Client: This site mixes exposed hydrophobic side chains with polar groups and charges of both signs. How does a binder cover the greasy parts while giving the polar ones partners? The target is a protein annotated as similar to biotin carboxylase, from Candidatus Cloacimonadota, and I have an 88-residue helical minibinder.

Target: MLQLNDLQISIAVSGLKTGDNPQPGIPVIRSLRAAGFKGKIIGFVYDAMESGIYLDDIADEIYQMPYPSTGAESFLTRLNYIHSKSKIDVIIPTLDSEIPLYIRLHKELNALGIHTFICTEKQFNLRDKSKLFQYFTSKDVAVPKTVLLNSVAEINKAIQDIEFPVFIKGRLYEAYRANNIIEAQKYFWELQAKWGLPVIMQELMEGDEFNVVIVGDGKGNCLGMVPQRKLVITDKGKGFGGVVVNNPALEKFARKIIQILSWRGPCELEIIKDKEGAFHLLEINPRFPAWVRLAEGSGQNQPAATVLLALGEIIEELPPFKPGVLFIRHSEDIISDINLLGEISVNGELIRMHK

Starting binder: GDRQLGLGFTEYEAEFYMVRFLSNMRRQYAPPVKEIKKLYKKMKEMMKDKKKRQKMLKYFKKLKKIDEDDLESIAKVVKEFYELVVNS

Modelled complex:
């Protein structure tokens, strides 16, 4: 088992929202602490109401960040300020929106002694939803049939190849089930307005869905791989409970994808097994999922591995995962004080005195 | 200690919206901490003047009605409120 007991470093982690649609930051932090990490945890938040701010056992310091959309210069200026106050050794970014920014800033951060272990720009671009079908099909990895729509009129041509119901997907985020052309046109306009072109129309495939969390070494090898099935789903389709499963064919499918990309860092693969038993790749998320603590619980502490890899250490493949390990999601209120909300809102930071 | 301010707001409710405005300014515009503190001080001063306070509370009422996920609508009101504060 990986141990972080002796690391006297500071690790920054983003994405501290909890609840029924949580972000991955708190599960990452808890996985690091489970590996015996006793160093400083720095929390990055974008909103003063992120629940992780108000949990006193998560981060030692909290800083509010500007959105990545404000630009690389303002984001780096904020990072330099934080780094000058509390030396940052490793950052684990957990949100899709910030990944391109950390890729962009990689050299600047390294020059400051700030390390990450995330995908490359090439890898990030290849997993783009608009490129997934063409690229992976060309490599003999099945993806549900996908058509790129640059106008609403193109739906009429696309339905000659893809039958309803379909998914209409935004360029960056969101996906809707459309049962007919009227619904498809409605979602086209909504998603174009929100995320731009192209809008993605994809075959709605029925079958068994699997999620796989992986740490790739950047050389085509999986240092960690943990598959799960969602067993309990909210009315909005979010996983509320899931179990680690043993499926050698799924593992082979997932490993091929990592080999093709030479993927570096954490990712989550979304995969569907159709009624004929064939696996199809649905999505590659270039960061840890919110359920990543399930991997730690199954014997594979992937966040701990990512810290060591960011520091430039060579690590062995993680131990075999334990099938049958279960996660159950819950939520509860945090009781706090308006003065604490004011403190983080006015100063943009909160330094905890834990003694 | 939670005094009524008018338009259905108490002191703690107004404080909540003032600090939410500052958090929105930070995430949307990344202003220097000194600028945030100046805005906060200015808003506290404006809350002492009945006419300026009522203008602020009208903006807080607008923010109260906007879905937290509607970032575009929030940004528009935040920008307008910023202009009220700096021009007052």
């Amino acid at each position: 088992m990986l141990q972080l007991n002796d690391l006297q470093i500071s690790i920054a982690v983003s994405g501290l929202k909890t609840g029924d649609n949580p972000q991955p930051g708190i599960p990452v932090i808890r996985s690091l602490r489970a590996a015996g990490f006793k160093g400083k945890i720095i929390g990055f938040v974008y909103d003063a109401m992120e629940s992780g701010i108000y949990l006193d056992d998560i981060a030692d310091e909290i800083y509010q960040m500007p959105y990545p959309s404000t630009g690389a210069e303002s984001f780096l200026t904020r990072l330099n300020y934080i780094h000058s106050k509390s030396k940052i050794d490793v950052i684990i970014p957990t949100l899709d929106s910030e990944i391109p920014l950390y890729i962009r800033l990689h050299k600047e951060l390294n020059a400051l002694g700030i390390h990450t272990f995330i995908c490359t720009e090439k890898q990030f671009n290849l997993r783009d939803k608009s490129k997934l079908f063409q690229y992976f099909t060309s490599k003999d990895v099945a993806v549900p049939k996908t058509v790129l729509l640059n106008s609403v009129a193109e739906i009429n041509k696309a339905i000659q190849d893809i039958e309803f119901p379909v998914f209409i997907k935004g360029r960056l985020y969101e996906a809707y089930r459309a049962n007919n052309i009227i619904e498809a046109q409605k979602y086209f306009w909504e998603l174009q307005a929100k995320w731009g072109l192209p809008v993605i129309m994809q075959e709605l495939m029925e079958g068994d869905e699997f999620n796989v969390v992986i740490v790739g070494d950047g050389k085509g090898n999986c240092l960690g791989m943990v598959p799960q099935r969602k067993l309990v789903i909210t009315d909005k389709g979010k996983g509320f409970g899931g179990v680690v499963v043993n499926n050698p064919a799924l593992e082979k499918f997932a490993r091929k994808i990592i080999q093709i990309l030479s993927w570096r860092g954490p990712c989550e693969l979304e995969i569907i097994k159709d009624k004929e038993g064939a696996f199809h790749l649905l999505e590659i998320n270039p960061r840890f999922p919110a359920w990543v603590r399930l991997a730690e619980g199954s014997g594979q502490n992937q966040p701990a591995a990512t810290v060591l890899l960011a520091l430039g250490e060579i690590i062995e493949e993680l131990p075999p995962f334990k099938p049958g390990v279960l996660f159950i999601r819950h939520s509860e209120d945090i009781i706090s004080d308006i003065n604490l909300l004011g403190e983080i809102s006015v100063n943009g930071e909160l330094i905890r005195m834990h003694k | 200690g939670d005094r009524q301010l008018g338009l259905g707001f108490t002191e703690y409710e107004a404080e909540f919206y003032m600090v939410r405005f500052l958090s929105n300014m930070r995430r949307q515009y990344a202003p220097p901490v000194k600028e945030i503190k100046k805005l906060y001080k200015k808003m506290k001063e404006m809350m002492k003047d009945k006419k300026k306070r009522q203008k602020m509370l009208k903006y807080f009422k607008k923010l109260k009605k906007i879905d937290e996920d509607d970032l575009e609508s929030i940004a528009k009101v935040v920008k307008e409120f910023y202009e009220l504060v700096v021009n007052s």

Consultant: We can compare each variant with the current lead, beginning with your starting binder. Every structure and binding effect here is inferred by computation, not observed.

Client: The binder's Val19 touches target Leu341, Gly342 and Ser345, its Arg27 pairs with target Asp47 and contacts Tyr46 and Tyr67, and its Leu71 grazes that same Tyr67. Does it bind better with leucine in place of Val19, tyrosine in place of Arg27 and isoleucine in place of Leu71?

Consultant: No, predicted binding is worse, and no reliable bound arrangement emerges. Losing Arg27's salt bridge is a plausible cause, but the three swaps can't be separated.

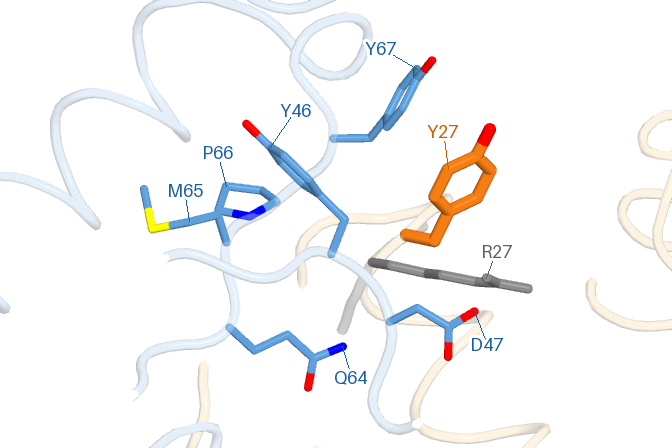
Tyrosine in place of Arg27 near target Tyr46, Asp47 and Tyr67, with the old side chain gray, the new one orange and target residues blue. Each close-up shows one of several predicted models, with close polar atoms joined by dashes; the text follows the consensus of the predictions, so the two can differ.

Client: Binder Glu15 rests on target Ile338, binder Arg20 on target Asp47 and Met49, and binder Ile36 on target Val346. Do arginine in place of Glu15, aspartate in place of Arg20 and glycine in place of Ile36 cost us anything?

Consultant: Yes, a great deal of predicted binding is lost, and the model can't place the binder with confidence. Aspartate may repel target Asp47 where arginine forms a salt bridge, and glycine removes a hydrophobic side chain, though any of the swaps could contribute.

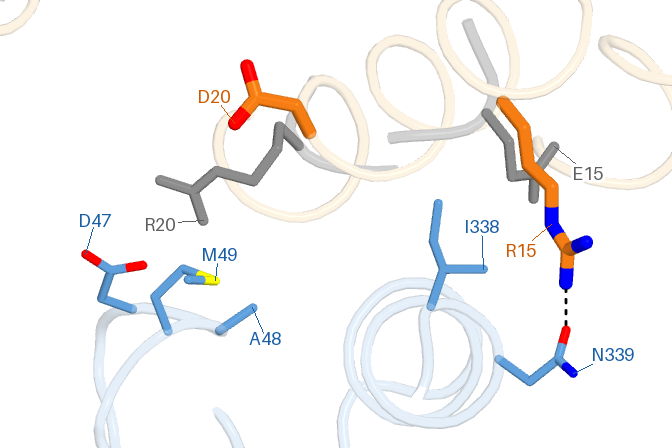
Aspartate in place of Arg20 and arginine in place of Glu15, near target Asp47, Met49 and Ile338.

Client: Binder Arg26 lies against target Gln64 and Gly348 and hydrogen-bonds to the backbone of Ser345 and Val346. Is binding worse or better with asparagine in place of Arg26, plus valine in place of Ile36, which also touches target Val346?

Consultant: Worse, by prediction, with no trustworthy complex to inspect. Both side chains get shorter and may fall short of their partners.

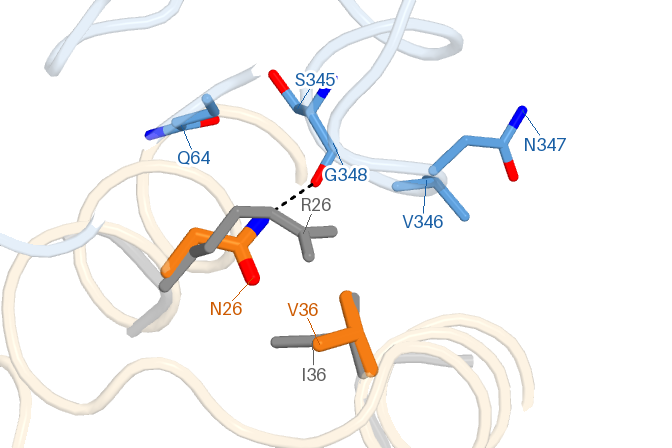
Asparagine in place of Arg26 and valine in place of Ile36, near target Gln64, Ser345 and Val346.

Client: Binder Val19 sits on target Leu341 and Gly342, with a backbone hydrogen bond to Ser345. Would you expect histidine in place of Val19 to loosen the hold?

Consultant: No, it tightens the modelled hold and gives us a new lead. Histidine keeps that packing and both touches and hydrogen-bonds to target Ser345, so a ring may cover this patch better. Binder Phe16 picks up target Met49, although binder Arg20 lets go of target Asp47 and Met49.

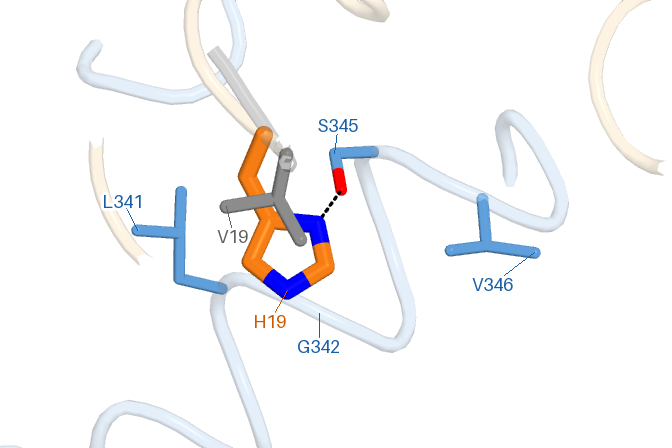
Histidine in place of Val19, near target Leu341, Gly342 and Ser345.

Client: Binder Arg26 bonds to the target backbone but sits near the target's positive Arg78. Binder Gln28 grazes target Thr70, and binder Val78 has no steady target contact. Would I regret ordering methionine in place of Arg26, phenylalanine in place of Gln28 and threonine in place of Val78?

Consultant: No, predicted binding improves, and all three carry forward. Met26 lies on target Gln64 and Phe28 on target Tyr67. Binder Arg20 regains its partners, and binder Val33 meets target Asn347. Relieving charge repulsion and adding aromatic packing could both help, but neither is isolated.

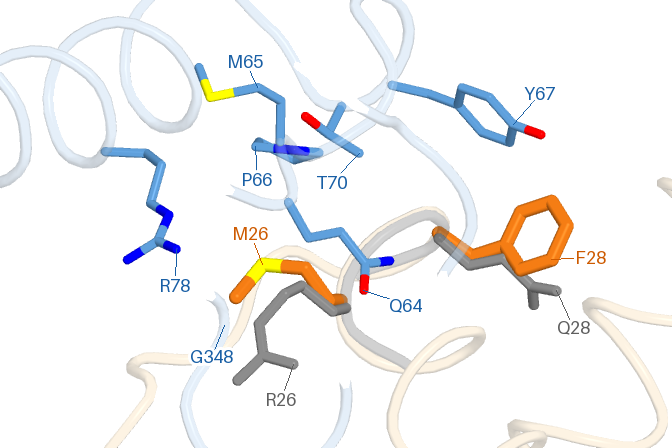
Methionine in place of Arg26 and phenylalanine in place of Gln28, near target Gln64, Tyr67 and Arg78.

Client: In the current lead, Leu22 touches target Ser345 and Val346, and Met26 only target Gln64. Does it bind better with alanine in place of Leu22 and phenylalanine in place of Met26?

Consultant: Yes, it is computed to bind better, so both stay. Phe26 spans target Gln64, Met65, Pro66 and Arg78, while Ala22 only brushes target Ser345. Binder Ser23 now leans on that serine too, but loses a hydrogen bond to the target's Ala48 backbone, and binder His19 loses its bond to target Ser345. The broad ring may outweigh those losses, perhaps with alanine making room.

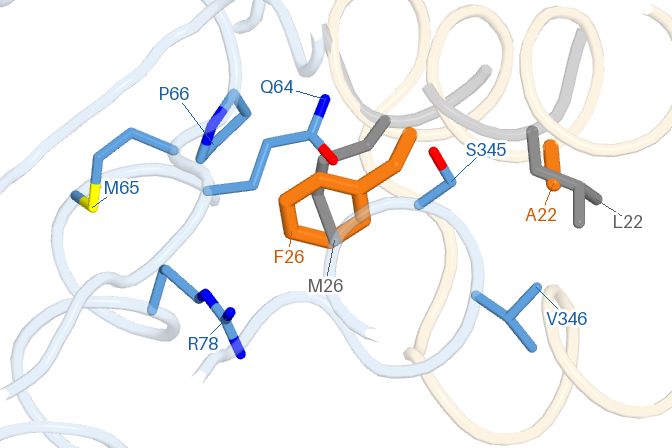
Phenylalanine in place of Met26 and alanine in place of Leu22, near target Gln64, Pro66, Arg78 and Ser345.

Client: Binder Tyr29 hardly reaches target Thr70. Does aspartate in place of Tyr29 cost us anything?

Consultant: Yes, predicted binding drops. Aspartate makes the same marginal contact, so the contacts don't explain it.

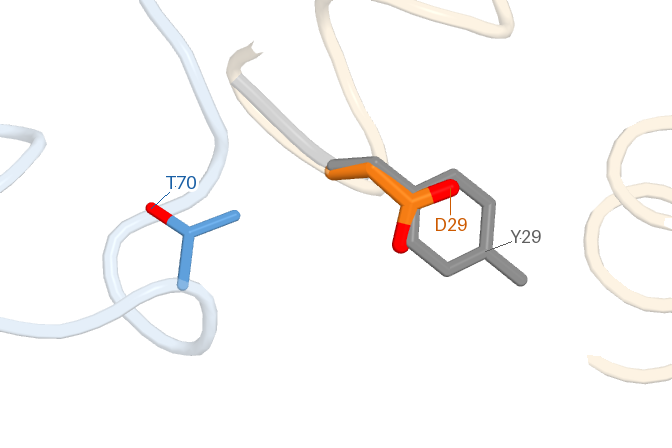
Aspartate in place of Tyr29, near target Thr70.

Client: Binder Ser23 hydrogen-bonds to target Gln64 and touches Ser345. Is binding worse or better with arginine in place of Ser23?

Consultant: Far worse, the model predicts. Arg23 forms a salt bridge with target Asp47, touches Ala48 and bonds to Ser345, but keeps only the backbone bond to Gln64. Meanwhile binder Arg20 loses target Asp47 and Met49. The long newcomer probably displaces its neighbour, so a new salt bridge need not be a net gain.

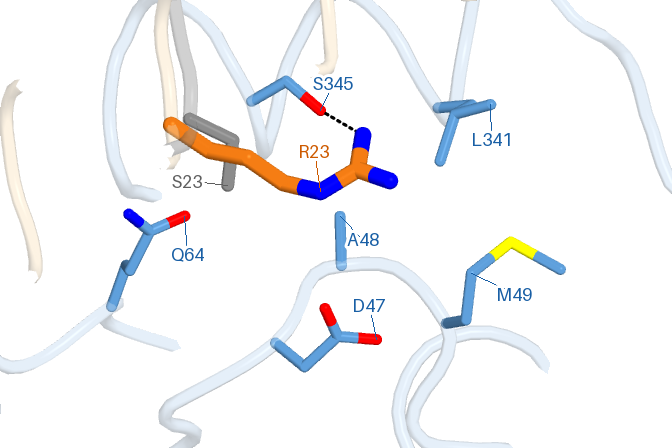
Arginine in place of Ser23, near target Asp47, Ala48, Gln64 and Ser345.

Client: Binder Tyr12 rests against target Ile338. Would you expect valine in place of Tyr12 to loosen the hold?

Consultant: No, the predicted hold is about the same. Valine scarcely reaches target Ile338, which suggests this contact contributes little. The current lead keeps its tyrosine.

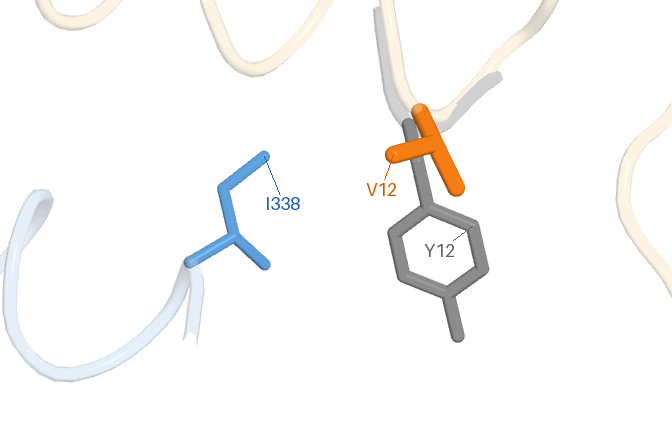
Valine in place of Tyr12, near target Ile338.

Client: Tyr40, on the binder's second helix, lies against target Val346. Is tryptophan in place of Tyr40 something I'd regret ordering?

Consultant: Probably; predicted binding gets far worse. Tryptophan still touches target Val346, and binder His19 regains its hydrogen bond, but binder Val33 loses target Asn347. The bulkier ring may nudge this helix away, though the contacts hardly account for so large a drop.

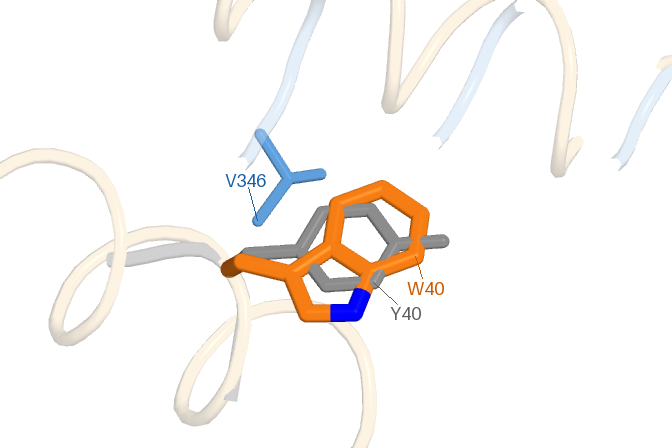
Tryptophan in place of Tyr40, near target Val346.

Client: Binder Phe26 covers target Gln64, Met65, Pro66 and Arg78. Do we bind better with valine in place of Phe26?

Consultant: No, the prediction is far worse. Valine reaches only target Gln64, and binder Val33 loses target Asn347. Being hydrophobic seems insufficient here without the reach to span the patch.

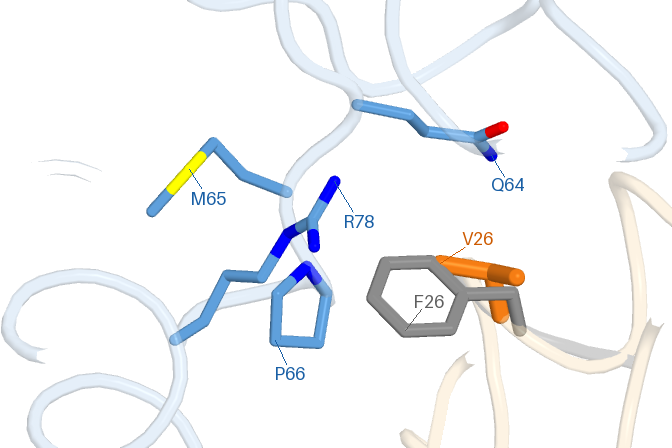
Valine in place of Phe26, near target Gln64, Met65, Pro66 and Arg78.

Client: Besides Phe26 on that patch, the current lead has His19 on target Leu341 and Gly342, and Ser23 bonded to target Gln64. Do methionine in place of His19, histidine in place of Ser23 and leucine in place of Phe26 cost us anything?

Consultant: Yes, computed binding falls. Met19 adds target Ile338 and Ser345, and His23 adds target Asp47 and Ala48 while still bonding to Gln64. However, Leu26 misses target Arg78, binder Glu15 loses target Ile338, and binder Arg20 loses target Met49. Crowding at position 23 or the missing ring at 26 may be responsible, but this variant can't assign blame.

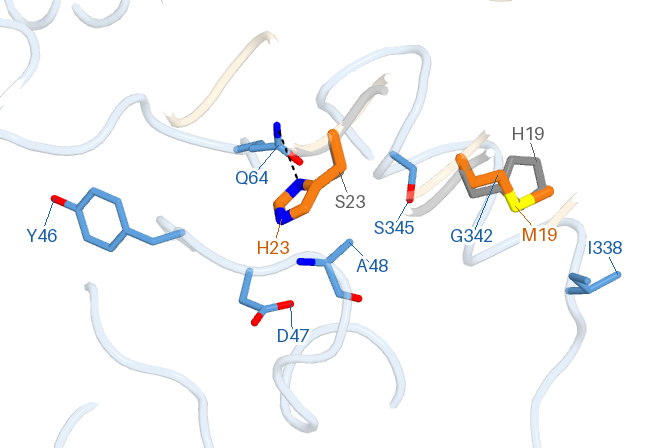
Histidine in place of Ser23 and methionine in place of His19, near target Asp47, Gln64, Ile338 and Ser345.

Client: Binder Ile36 touches target Val346. Is binding worse or better with valine in place of Ile36 on its own?

Consultant: Worse, in the model. Valine keeps the contact, but binder Ala22 and Phe26 now also meet target Val346, and the ring trades target Met65, Pro66 and Arg78 for Asn347. Removing one carbon may leave space that draws the ring off its patch.

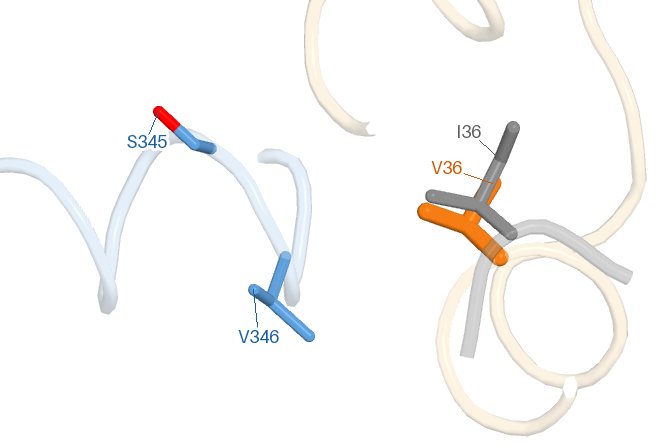
Valine in place of Ile36, near target Ser345 and Val346.

Client: Binder His19 touches just Leu341 and Gly342 on the target. Would you expect tyrosine in place of His19 to loosen the hold?

Consultant: No, it is predicted to tighten it, and this variant becomes the current lead. Tyrosine keeps both contacts and adds target Ile338, Ser345 and Val346, while binder Glu15 loses target Ile338. The larger ring likely buries more of this target helix, where glycine's lack of a side chain leaves room.

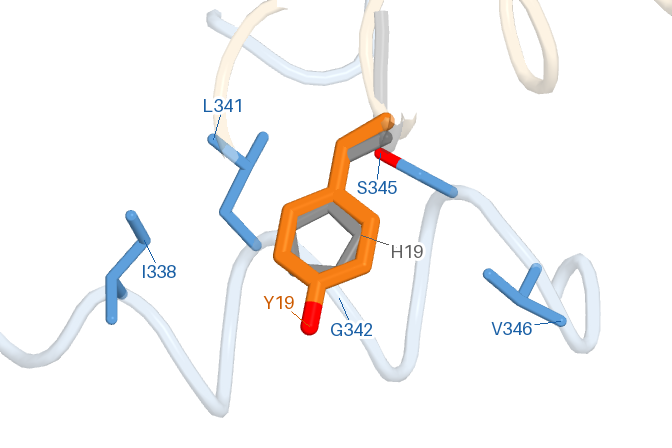
Tyrosine in place of His19, near target Ile338, Leu341, Gly342, Ser345 and Val346.

Client: Binder Ile36 now shares target Val346 with the new tyrosine. Would I regret ordering valine in place of Ile36 in this setting?

Consultant: Probably; expected binding gets worse again. Valine still touches target Val346, as binder Ala22 now does. Binder Phe26 leaves target Met65 and Pro66 for Val346 and Asn347, and binder Arg20 loses target Met49. The repeated shift suggests isoleucine helps keep Phe26 seated.

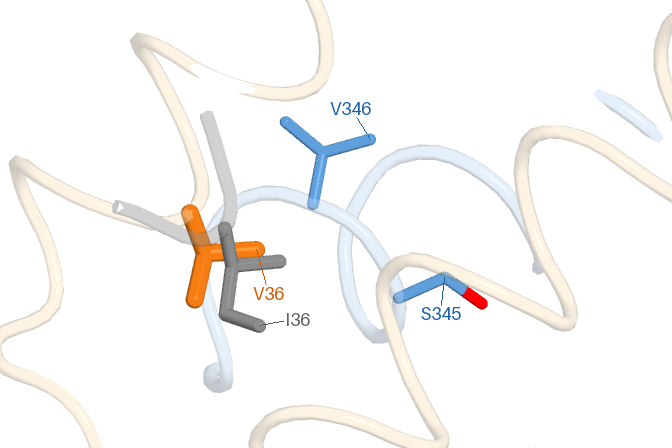
Valine in place of Ile36, beside target Ser345 and Val346.

Client: Which design comes out best overall?

Consultant: The one carrying Tyr19, Ala22, Phe26, Phe28 and Thr78. It is predicted to bind far better than the start, with a confidently modelled interface.

Final binder: GDRQLGLGFTEYEAEFYMYRFASNMFRFYAPPVKEIKKLYKKMKEMMKDKKKRQKMLKYFKKLKKIDEDDLESIAKVTKEFYELVVNS

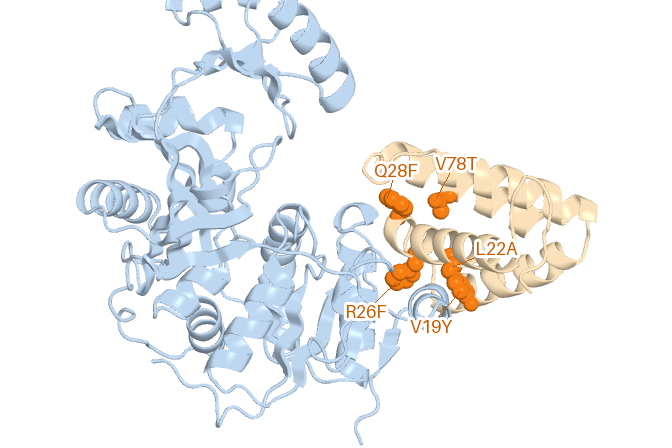
The whole final complex, with the target pale blue, the binder pale orange and side chains that differ from the start as orange spheres.

Client: So what does this target want from a binder?

Consultant: The predictions favor broad aromatic rings on the binder's first helix: tyrosine at 19 over the target helix around Gly342, and phenylalanine at 26 across target Gln64, Met65, Pro66 and Arg78. Between them they favor a small serine at 23, bonded to target Gln64, with arginines at 20 and 27 pairing with target Asp47. The evidence for those arginines, as for binder Ala22, Phe28 and Thr78, comes only from combined swaps. On the second helix, they favor Ile36 and Tyr40 against target Val346, whereas position 12 on the first tolerates a smaller residue.

They argue against valine at binder positions 26 or 36, arginine at 23, aspartate at 29 and tryptophan at 40. Extra bulk appears to pay where it covers open target surface, and to cost where it unseats a well-placed neighbour.